Researcher: A loop tryptophan between two acidic residues is the most distinctive feature of this site on a Hyphomicrobiales phosphotransferase.

The target is MLTFVEGESPHPYPWIDDALPMVGAILRDLHRATATFVPPMDATWRPWFGRKLGRASTIGHCDTGAWNIIAQQGMPVALIDWEEAGPVDPIVEVAQACWLNALLFDDDLAEKLGLGSVEARGRQVRMLLDGYELPHIKRVGFMGMVRDFAVLNAANEISSNLARRDTDPAGLLEAVIWRARSAGWLVKHHDTLDRIVAGVS

The starting minibinder is MELRQEGDRLILEAENATAQELAEALFLAPYLRRKYEEEGYDFRAERSVAVFELKGRFSLRKTFSITRRRRRR

Co-folded model of the target and the binder:
Amino acid sequence: MLTFVEGESPHPYPWIDDALPMVGAILRDLHRATATFVPPMDATWRPWFGRKLGRASTIGHCDTGAWNIIAQQGMPVALIDWEEAGPVDPIVEVAQACWLNALLFDDDLAEKLGLGSVEARGRQVRMLLDGYELPHIKRVGFMGMVRDFAVLNAANEISSNLARRDTDPAGLLEAVIWRARSAGWLVKHHDTLDRIVAGVS
Amino acid sequence: MELRQEGDRLILEAENATAQELAEALFLAPYLRRKYEEEGYDFRAERSVAVFELKGRFSLRKTFSITRRRRRR
Repeated sequence: MLTFVEGESPHPYPWIDDALPMVGAILRDLHRATATFVPPMDATWRPWFGRKLGRASTIGHCDTGAWNIIAQQGMPVALIDWEEAGPVDPIVEVAQACWLNALLFDDDLAEKLGLGSVEARGRQVRMLLDGYELPHIKRVGFMGMVRDFAVLNAANEISSNLARRDTDPAGLLEAVIWRARSAGWLVKHHDTLDRIVAGVS
Repeated sequence: MELRQEGDRLILEAENATAQELAEALFLAPYLRRKYEEEGYDFRAERSVAVFELKGRFSLRKTFSITRRRRRR
């Protein structure tokens, strides 16, 4: 009996701020290392809507929510559940990770989970991007990419779950609701988030 | 990188793997799926873990279940 990795995800609760640069650094290292990977001719990947976004130039995890990150003492040490892994535009995966690790969820979830202010969570996005070493020029419009990803993810939850007979309607509804409400929240707070993430000061 | 069978499980392990080797290991799963499904098994990925280590290295464990497929009627 072997324990491969010890620790647990902080999900559903927020990361400590210092963890966000480490999440970014992990993705940076993954994307840089796989940028030159040439898949075998007969390679296949699990279908995922995000592969169609942008230009898939790296291999990513593609499901980088906090629930798939194991932490020790509040710091990320491992990614689990690589079933979605495959080709992805690195900026798309970074957008997903920022959405899901800075917990850019609506006010009801924020109150329930004790999340920080809009501004505090925007700063967590910036910290993740700092750890990823995303160039400043690429931060222009980045929060719009996060919003658009959340919209498309909500839509994909509908399409994917209607095609699968093993998802009960209550679970589907819940999955769509929080994603759609988050997308609305991102629209509502776009100017604030954009200023924090894309602004120099 | 080591592939072994323990009963109804296949276990793929590597220590100190590069991210490129991790990507190659992730590709191996579709090949194994095709092989086992052609031999009459249901193939399902169960758990995949990559631990981040110094200098961009990973330790990997992927587990799959392989069970005899029920015959079609």

Modeller: Every structure and binding effect here is computed, not measured. The starting design, our first baseline, has no reliable docked position.

Researcher: Do serine in place of the binder's Phe27, asparagine in place of Arg34 and valine in place of Phe58 gain affinity?

Modeller: No, predicted affinity is about unchanged. These helix and strand mutations leave the binder unplaced, so the baseline stays.

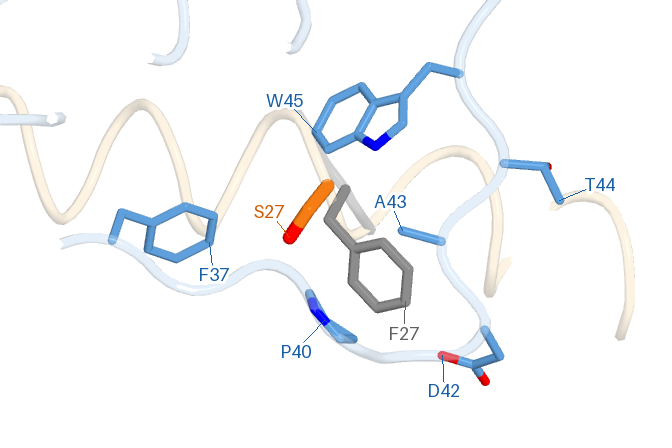
Serine in place of Phe27 near target Phe37 and Trp45, with old side chains gray, new ones orange and target residues blue. Only one of the repeated predictions is pictured each time, with dashes for its possible hydrogen bonds; some don't hold up in repeat predictions, and the text doesn't count them.

Researcher: Would it bind better or worse with proline in place of Ala19, valine in place of Phe27 and leucine in place of Ala45?

Modeller: Neither, it should be similar. There is still no dependable pose to interpret.

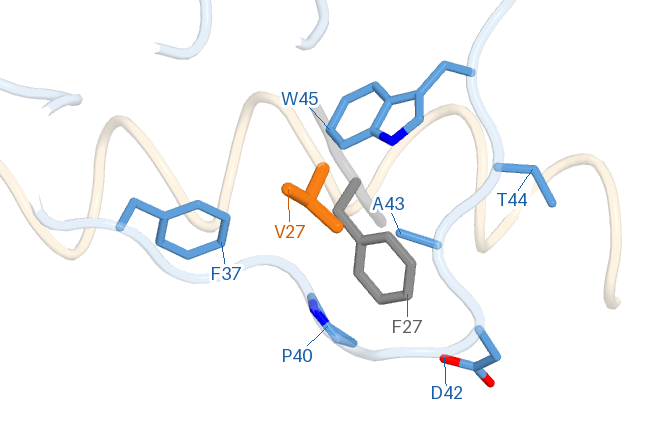
Valine in place of Phe27, with target Phe37 and Trp45.

Researcher: Explain what leucine in place of Ser48 and glutamine in place of Ala50 do.

Modeller: They impair predicted binding. Both lie in the binder's third strand, but without a credible pose, contacts cannot say why.

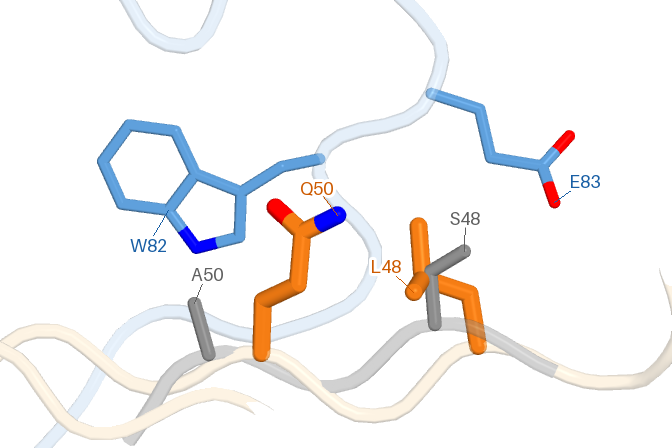
Leu48 and Gln50 with target Trp82 and Glu83, the old binder laid onto the new pose.

Researcher: Do valine in place of Ala50 and methionine in place of Leu60 compromise binding?

Modeller: No, they are a predicted improvement and give a new baseline. A pose emerges: Val50 packs against target Trp82 and forms a backbone hydrogen bond with target Leu79, while Met60 only grazes target Leu2. Valine's preference for strands may help, though neither mutation is tested alone.

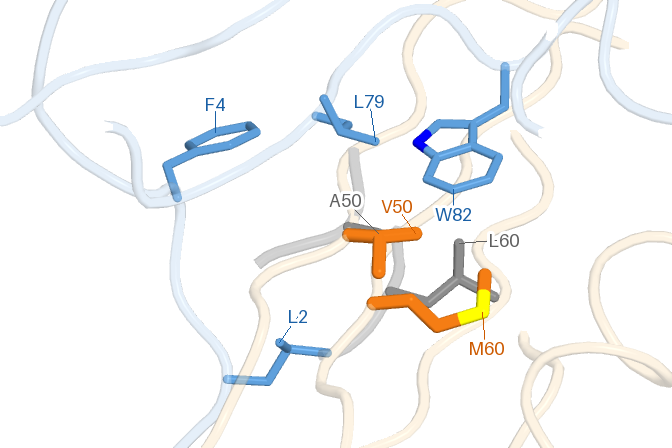
Val50 and Met60 with target Leu2, Leu79 and Trp82.

Researcher: How does glutamate in place of Val50 alter the interaction?

Modeller: The predicted interaction is greatly diminished, and the defined pose disappears. A charge is probably costly where valine lay against target Trp82. Valine stays.

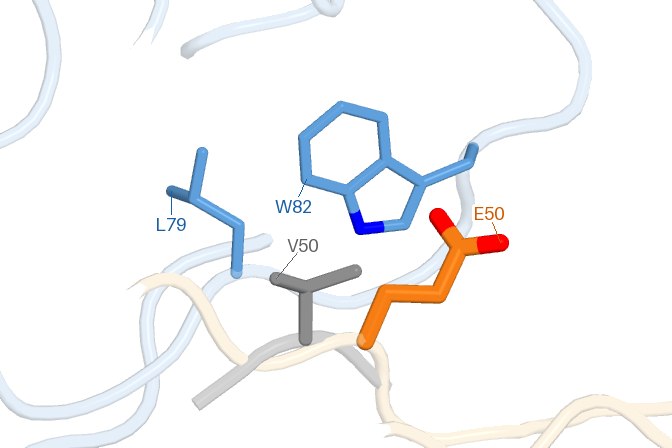
Glutamate in place of Val50, overlaid on the earlier pose, with target Leu79 and Trp82.

Researcher: Is tyrosine in place of Ala45 a gain-of-affinity mutation?

Modeller: Yes, predicted affinity improves greatly, and it joins the baseline. Alanine hardly reaches target Glu83, whereas tyrosine packs against it. Binder Leu26 and Phe52 gain packing on target Ile59 and Trp82 respectively, although Arg34 loses its salt bridge to target Asp42. The larger side chain may settle the whole interface.

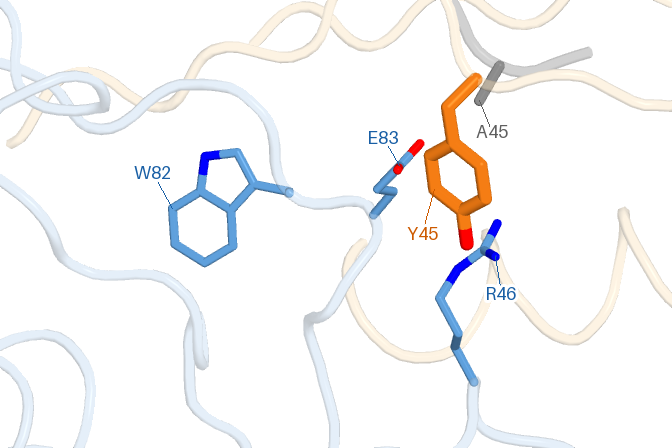
Tyrosine in place of Ala45, with target Arg46, Trp82 and Glu83.

Researcher: Better or worse with tyrosine in place of Ala23?

Modeller: Much worse, by prediction, with no trustworthy pose left. This helix alanine fits against target Thr34 and Phe37, where a rigid ring may not. We keep alanine.

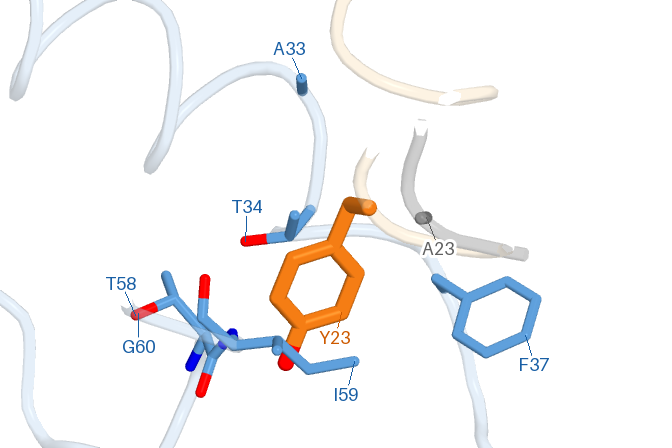
Tyrosine in place of Ala23, overlaid on the earlier pose, with target Thr34 and Phe37.

Researcher: What do leucine in place of Phe27, tryptophan in place of Tyr31 and glutamate in place of Ser48 do?

Modeller: They enhance predicted binding and are carried forward. Leu27 keeps phenylalanine's packing on target Phe37, Pro40 and Trp45, losing Ala43. Position 31 stays marginal. Glu48 preserves serine's contacts and adds a hydrogen bond to the target's Glu83 backbone. The credit cannot be divided.

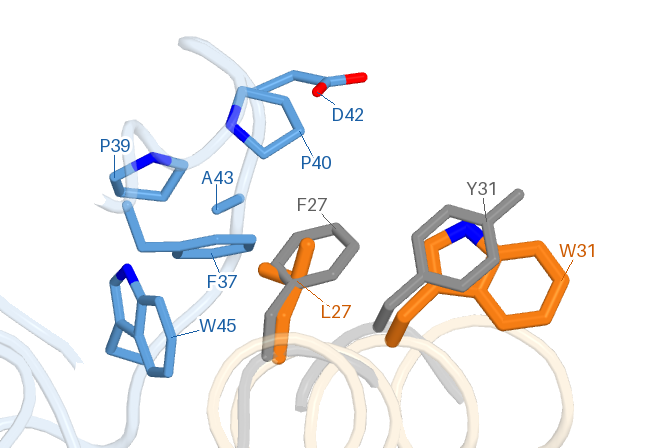
Leu27 and Trp31 with target Phe37, Pro40 and Trp45.

Researcher: Do valine in place of Gln20 and phenylalanine in place of Val50 compromise binding?

Modeller: Yes, severely in the prediction, and the docking becomes uncertain. Gln20 only brushes target Phe37, so I suspect the bulk at position 50, beside target Trp82. Neither is kept.

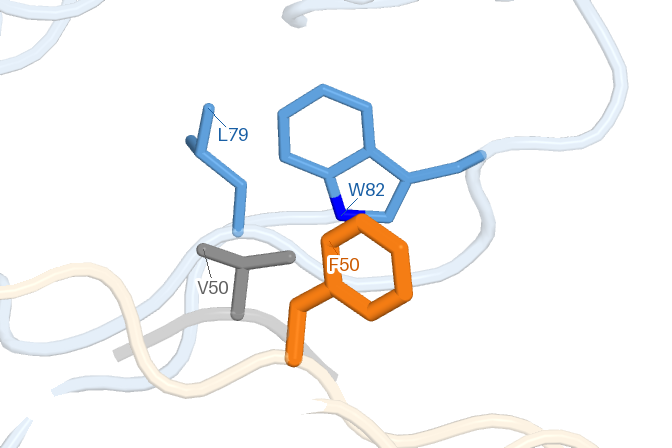
Phenylalanine in place of Val50, with target Leu79 and Trp82.

Researcher: How do glutamine in place of Ala23, serine in place of Glu48 and phenylalanine in place of Lys62 alter the interaction?

Modeller: The modelled interaction is enhanced, making this the baseline. Gln23 keeps alanine's packing on target Phe37, reaches Thr34, and hydrogen-bonds to Thr36 and the Phe37 backbone. Ser48 bonds to the backbone of target Asp81 and Trp82. Phe62 packs on that tryptophan, which lysine scarcely touched. Any of these could contribute.

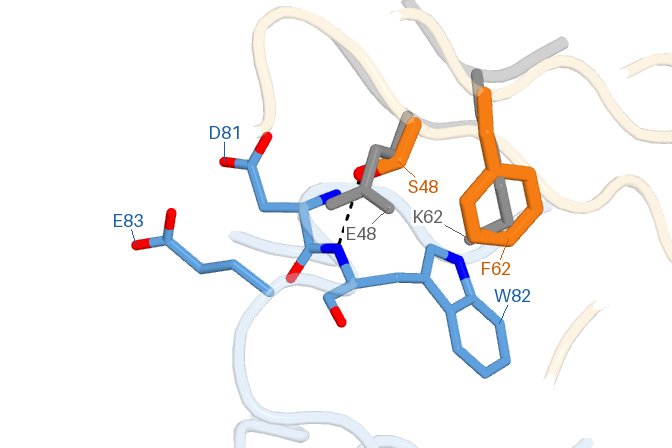
Ser48 and Phe62 with target Asp81, Trp82 and Glu83.

Researcher: Do serine in place of Gln23, histidine in place of Arg34 and tryptophan in place of Val49 gain affinity?

Modeller: No, computed affinity is about the same, so the baseline stands. Ser23 loses glutamine's hydrogen bonds, His34 bonds to target Thr44 instead of Asp42, and Trp49 trades target Ile80 for Leu2 and Val5. Gains may offset losses.

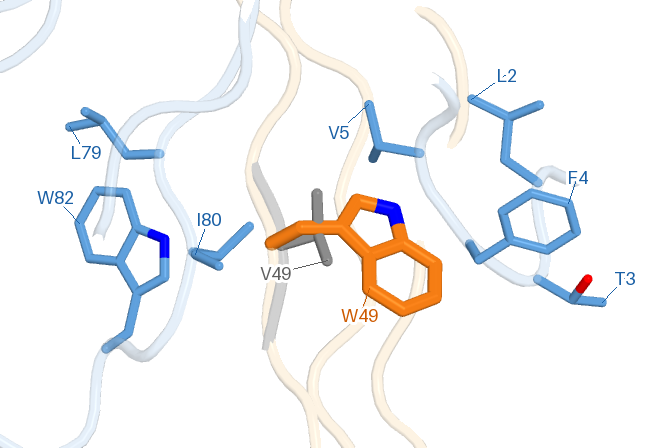
Tryptophan in place of Val49, with target Leu2, Val5 and Ile80.

Researcher: Better or worse with tyrosine in place of both Leu26 and Phe52?

Modeller: Far worse, the prediction says, so both are dropped. Tyr26 keeps leucine's partners and adds target Thr34. Tyr52 hydrogen-bonds to target Asp29 but leaves Leu30 and Leu79, and binder Gln23, Leu27 and Pro30 each lose a contact. Hydroxyls may disturb the fit of these greasy positions.

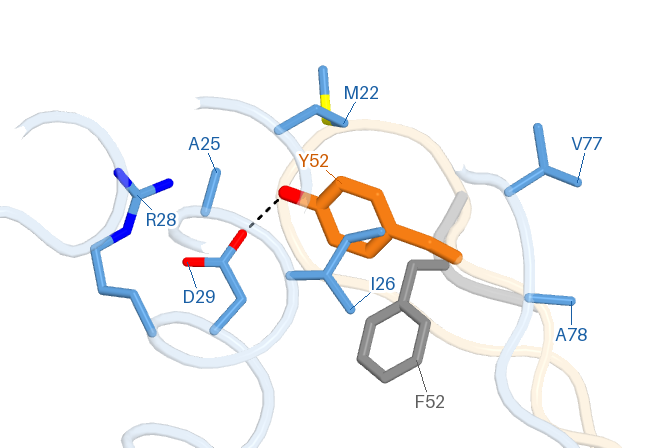
Tyrosine in place of Phe52, with target Met22, Ile26 and Asp29.

Researcher: Explain the effect of tyrosine in place of Val49, leucine in place of Val50 and methionine in place of Phe58.

Modeller: They impair predicted binding and are set aside. Tyr49 touches more of the target, Leu50 keeps valine's contacts, and Met58 swaps target Ala33 for Leu30. However, binder Val51 loses target Ala78 and Phe52 loses Leu30, suggesting a less snug strand.

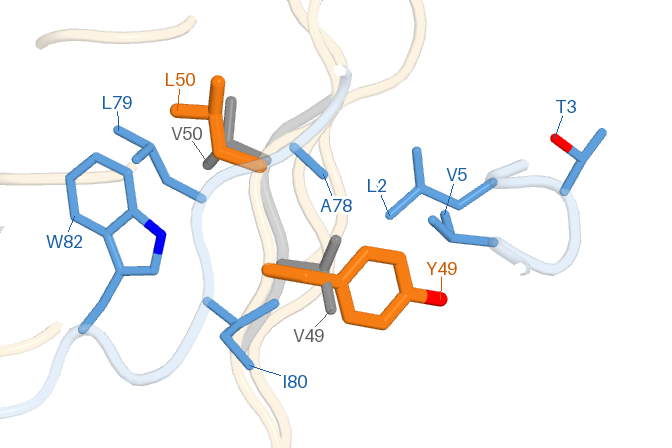
Tyr49 and Leu50 with target Val5, Leu79, Ile80 and Trp82.

Researcher: Do tyrosine in place of Pro30, isoleucine in place of Ser48 and tryptophan in place of Phe62 compromise binding?

Modeller: Yes, predicted binding weakens, and the baseline holds. Tyr30 gains a hydrogen bond to target Asp42 but leaves Trp45. Ile48 loses serine's bonds to target Asp81 and Trp82, and Trp62 has no lasting contact. Those losses probably outweigh the gain.

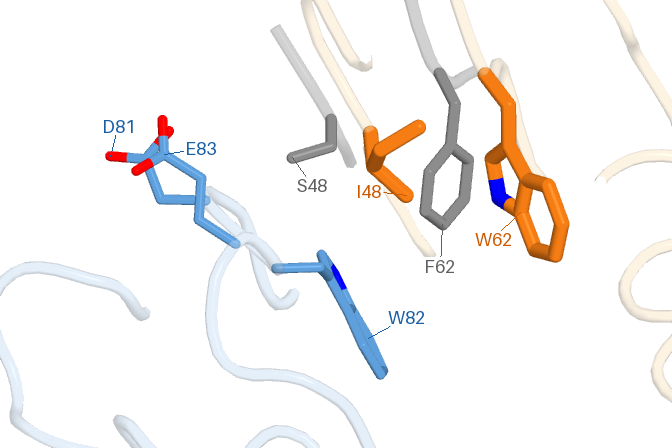
Ile48 and Trp62 with target Asp81, Trp82 and Glu83.

Researcher: How do glycine in place of Ala14, serine in place of Val49 and isoleucine in place of Val50 alter the interaction?

Modeller: They leave it essentially unaltered in the model and are not adopted. Position 14 stays off the interface, and Ser49 exchanges target Ile80 for Phe4. Ile50, beta-branched like valine, keeps the same contacts.

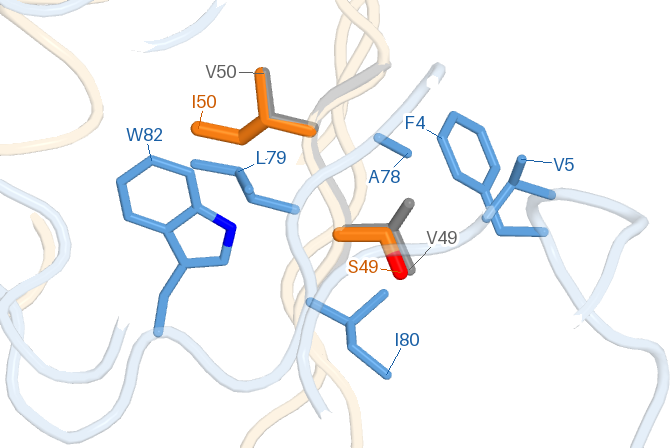
Ser49 and Ile50 with target Phe4, Leu79, Ile80 and Trp82.

Researcher: Do phenylalanine in place of Glu15, leucine in place of Tyr45 and alanine in place of Arg47 gain affinity?

Modeller: No, expected affinity is similar, and the baseline remains. Phe15 newly reaches target Phe4, and Ala47 gives up only a faint touch on target Thr3. Leu45 covers target Trp82 and Glu83 as tyrosine does, so a ring seems optional.

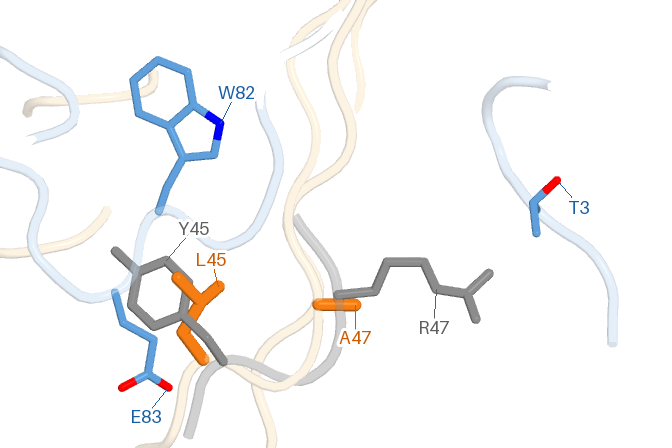
Leu45 and Ala47 with target Thr3, Trp82 and Glu83.

Researcher: Better or worse with phenylalanine in place of Gln23, tryptophan in place of Leu27 and phenylalanine in place of Val50?

Modeller: Much worse, as modelled, so none is retained. Phe23 forfeits glutamine's hydrogen bonds, Trp27 loses target Phe37 and Ile59, and binder Arg33 approaches the like-charged target Arg46. Phe50 keeps valine's contacts this time, so the rearranged helix may be responsible.

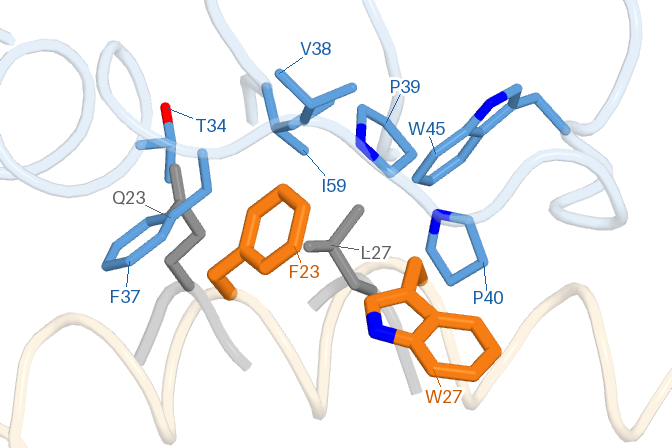
Phe23 and Trp27 with target Phe37, Pro40, Trp45 and Ile59.

Researcher: What do asparagine in place of Leu26 and tyrosine in place of Arg34 do?

Modeller: They sharply impair predicted binding, leaving no convincing pose. Leu26 spans target Ile59 and Trp82, a patch that probably suits polar asparagine poorly. Losing arginine's hydrogen bond to the target's Asp42 backbone may also matter.

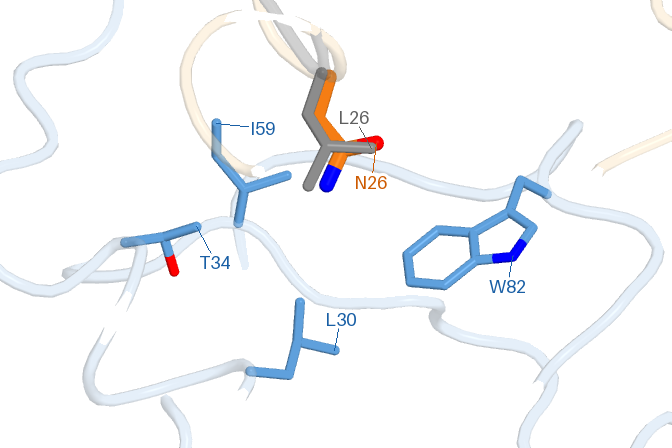
Asparagine in place of Leu26, overlaid on the earlier pose, with target Ile59 and Trp82.

Researcher: Which design is best overall?

Modeller: The one from the trial introducing Gln23 and Phe62, predicted to bind far better than the start, with a confident interface. It also carries Leu27, Trp31, Tyr45, Val50 and Met60, with Ser48 restored.

Its sequence is MELRQEGDRLILEAENATAQELQEALLLAPWLRRKYEEEGYDFRYERSVVVFELKGRFSMRFTFSITRRRRRR

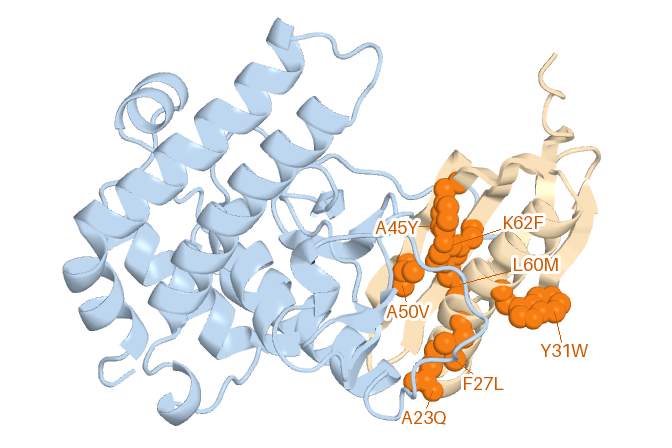
The final complex, target pale blue and binder pale orange, with side chains that differ from the start as orange spheres.

Researcher: What does this target want from a binder?

Modeller: The predictions favor a strand pairing through binder positions 48, 50 and 52 with target Asp81, Leu79 and Val77, and close packing around target Trp82. That suggests a hydrogen-bonding residue at 48, valine or isoleucine at 50, tyrosine or leucine at 45, and phenylalanine at 52 and 62. Position 49 looks permissive.

On the helix, they favor leucines at 26 and 27 against the target's hydrophobic patch around Ile59, and glutamine at 23 beside target Thr36 and Phe37. They argue against glutamate at 50 or tyrosine at 23 and, less certainly because other mutations came along, against phenylalanine at 23 or 50 and polar groups at 26 or 52.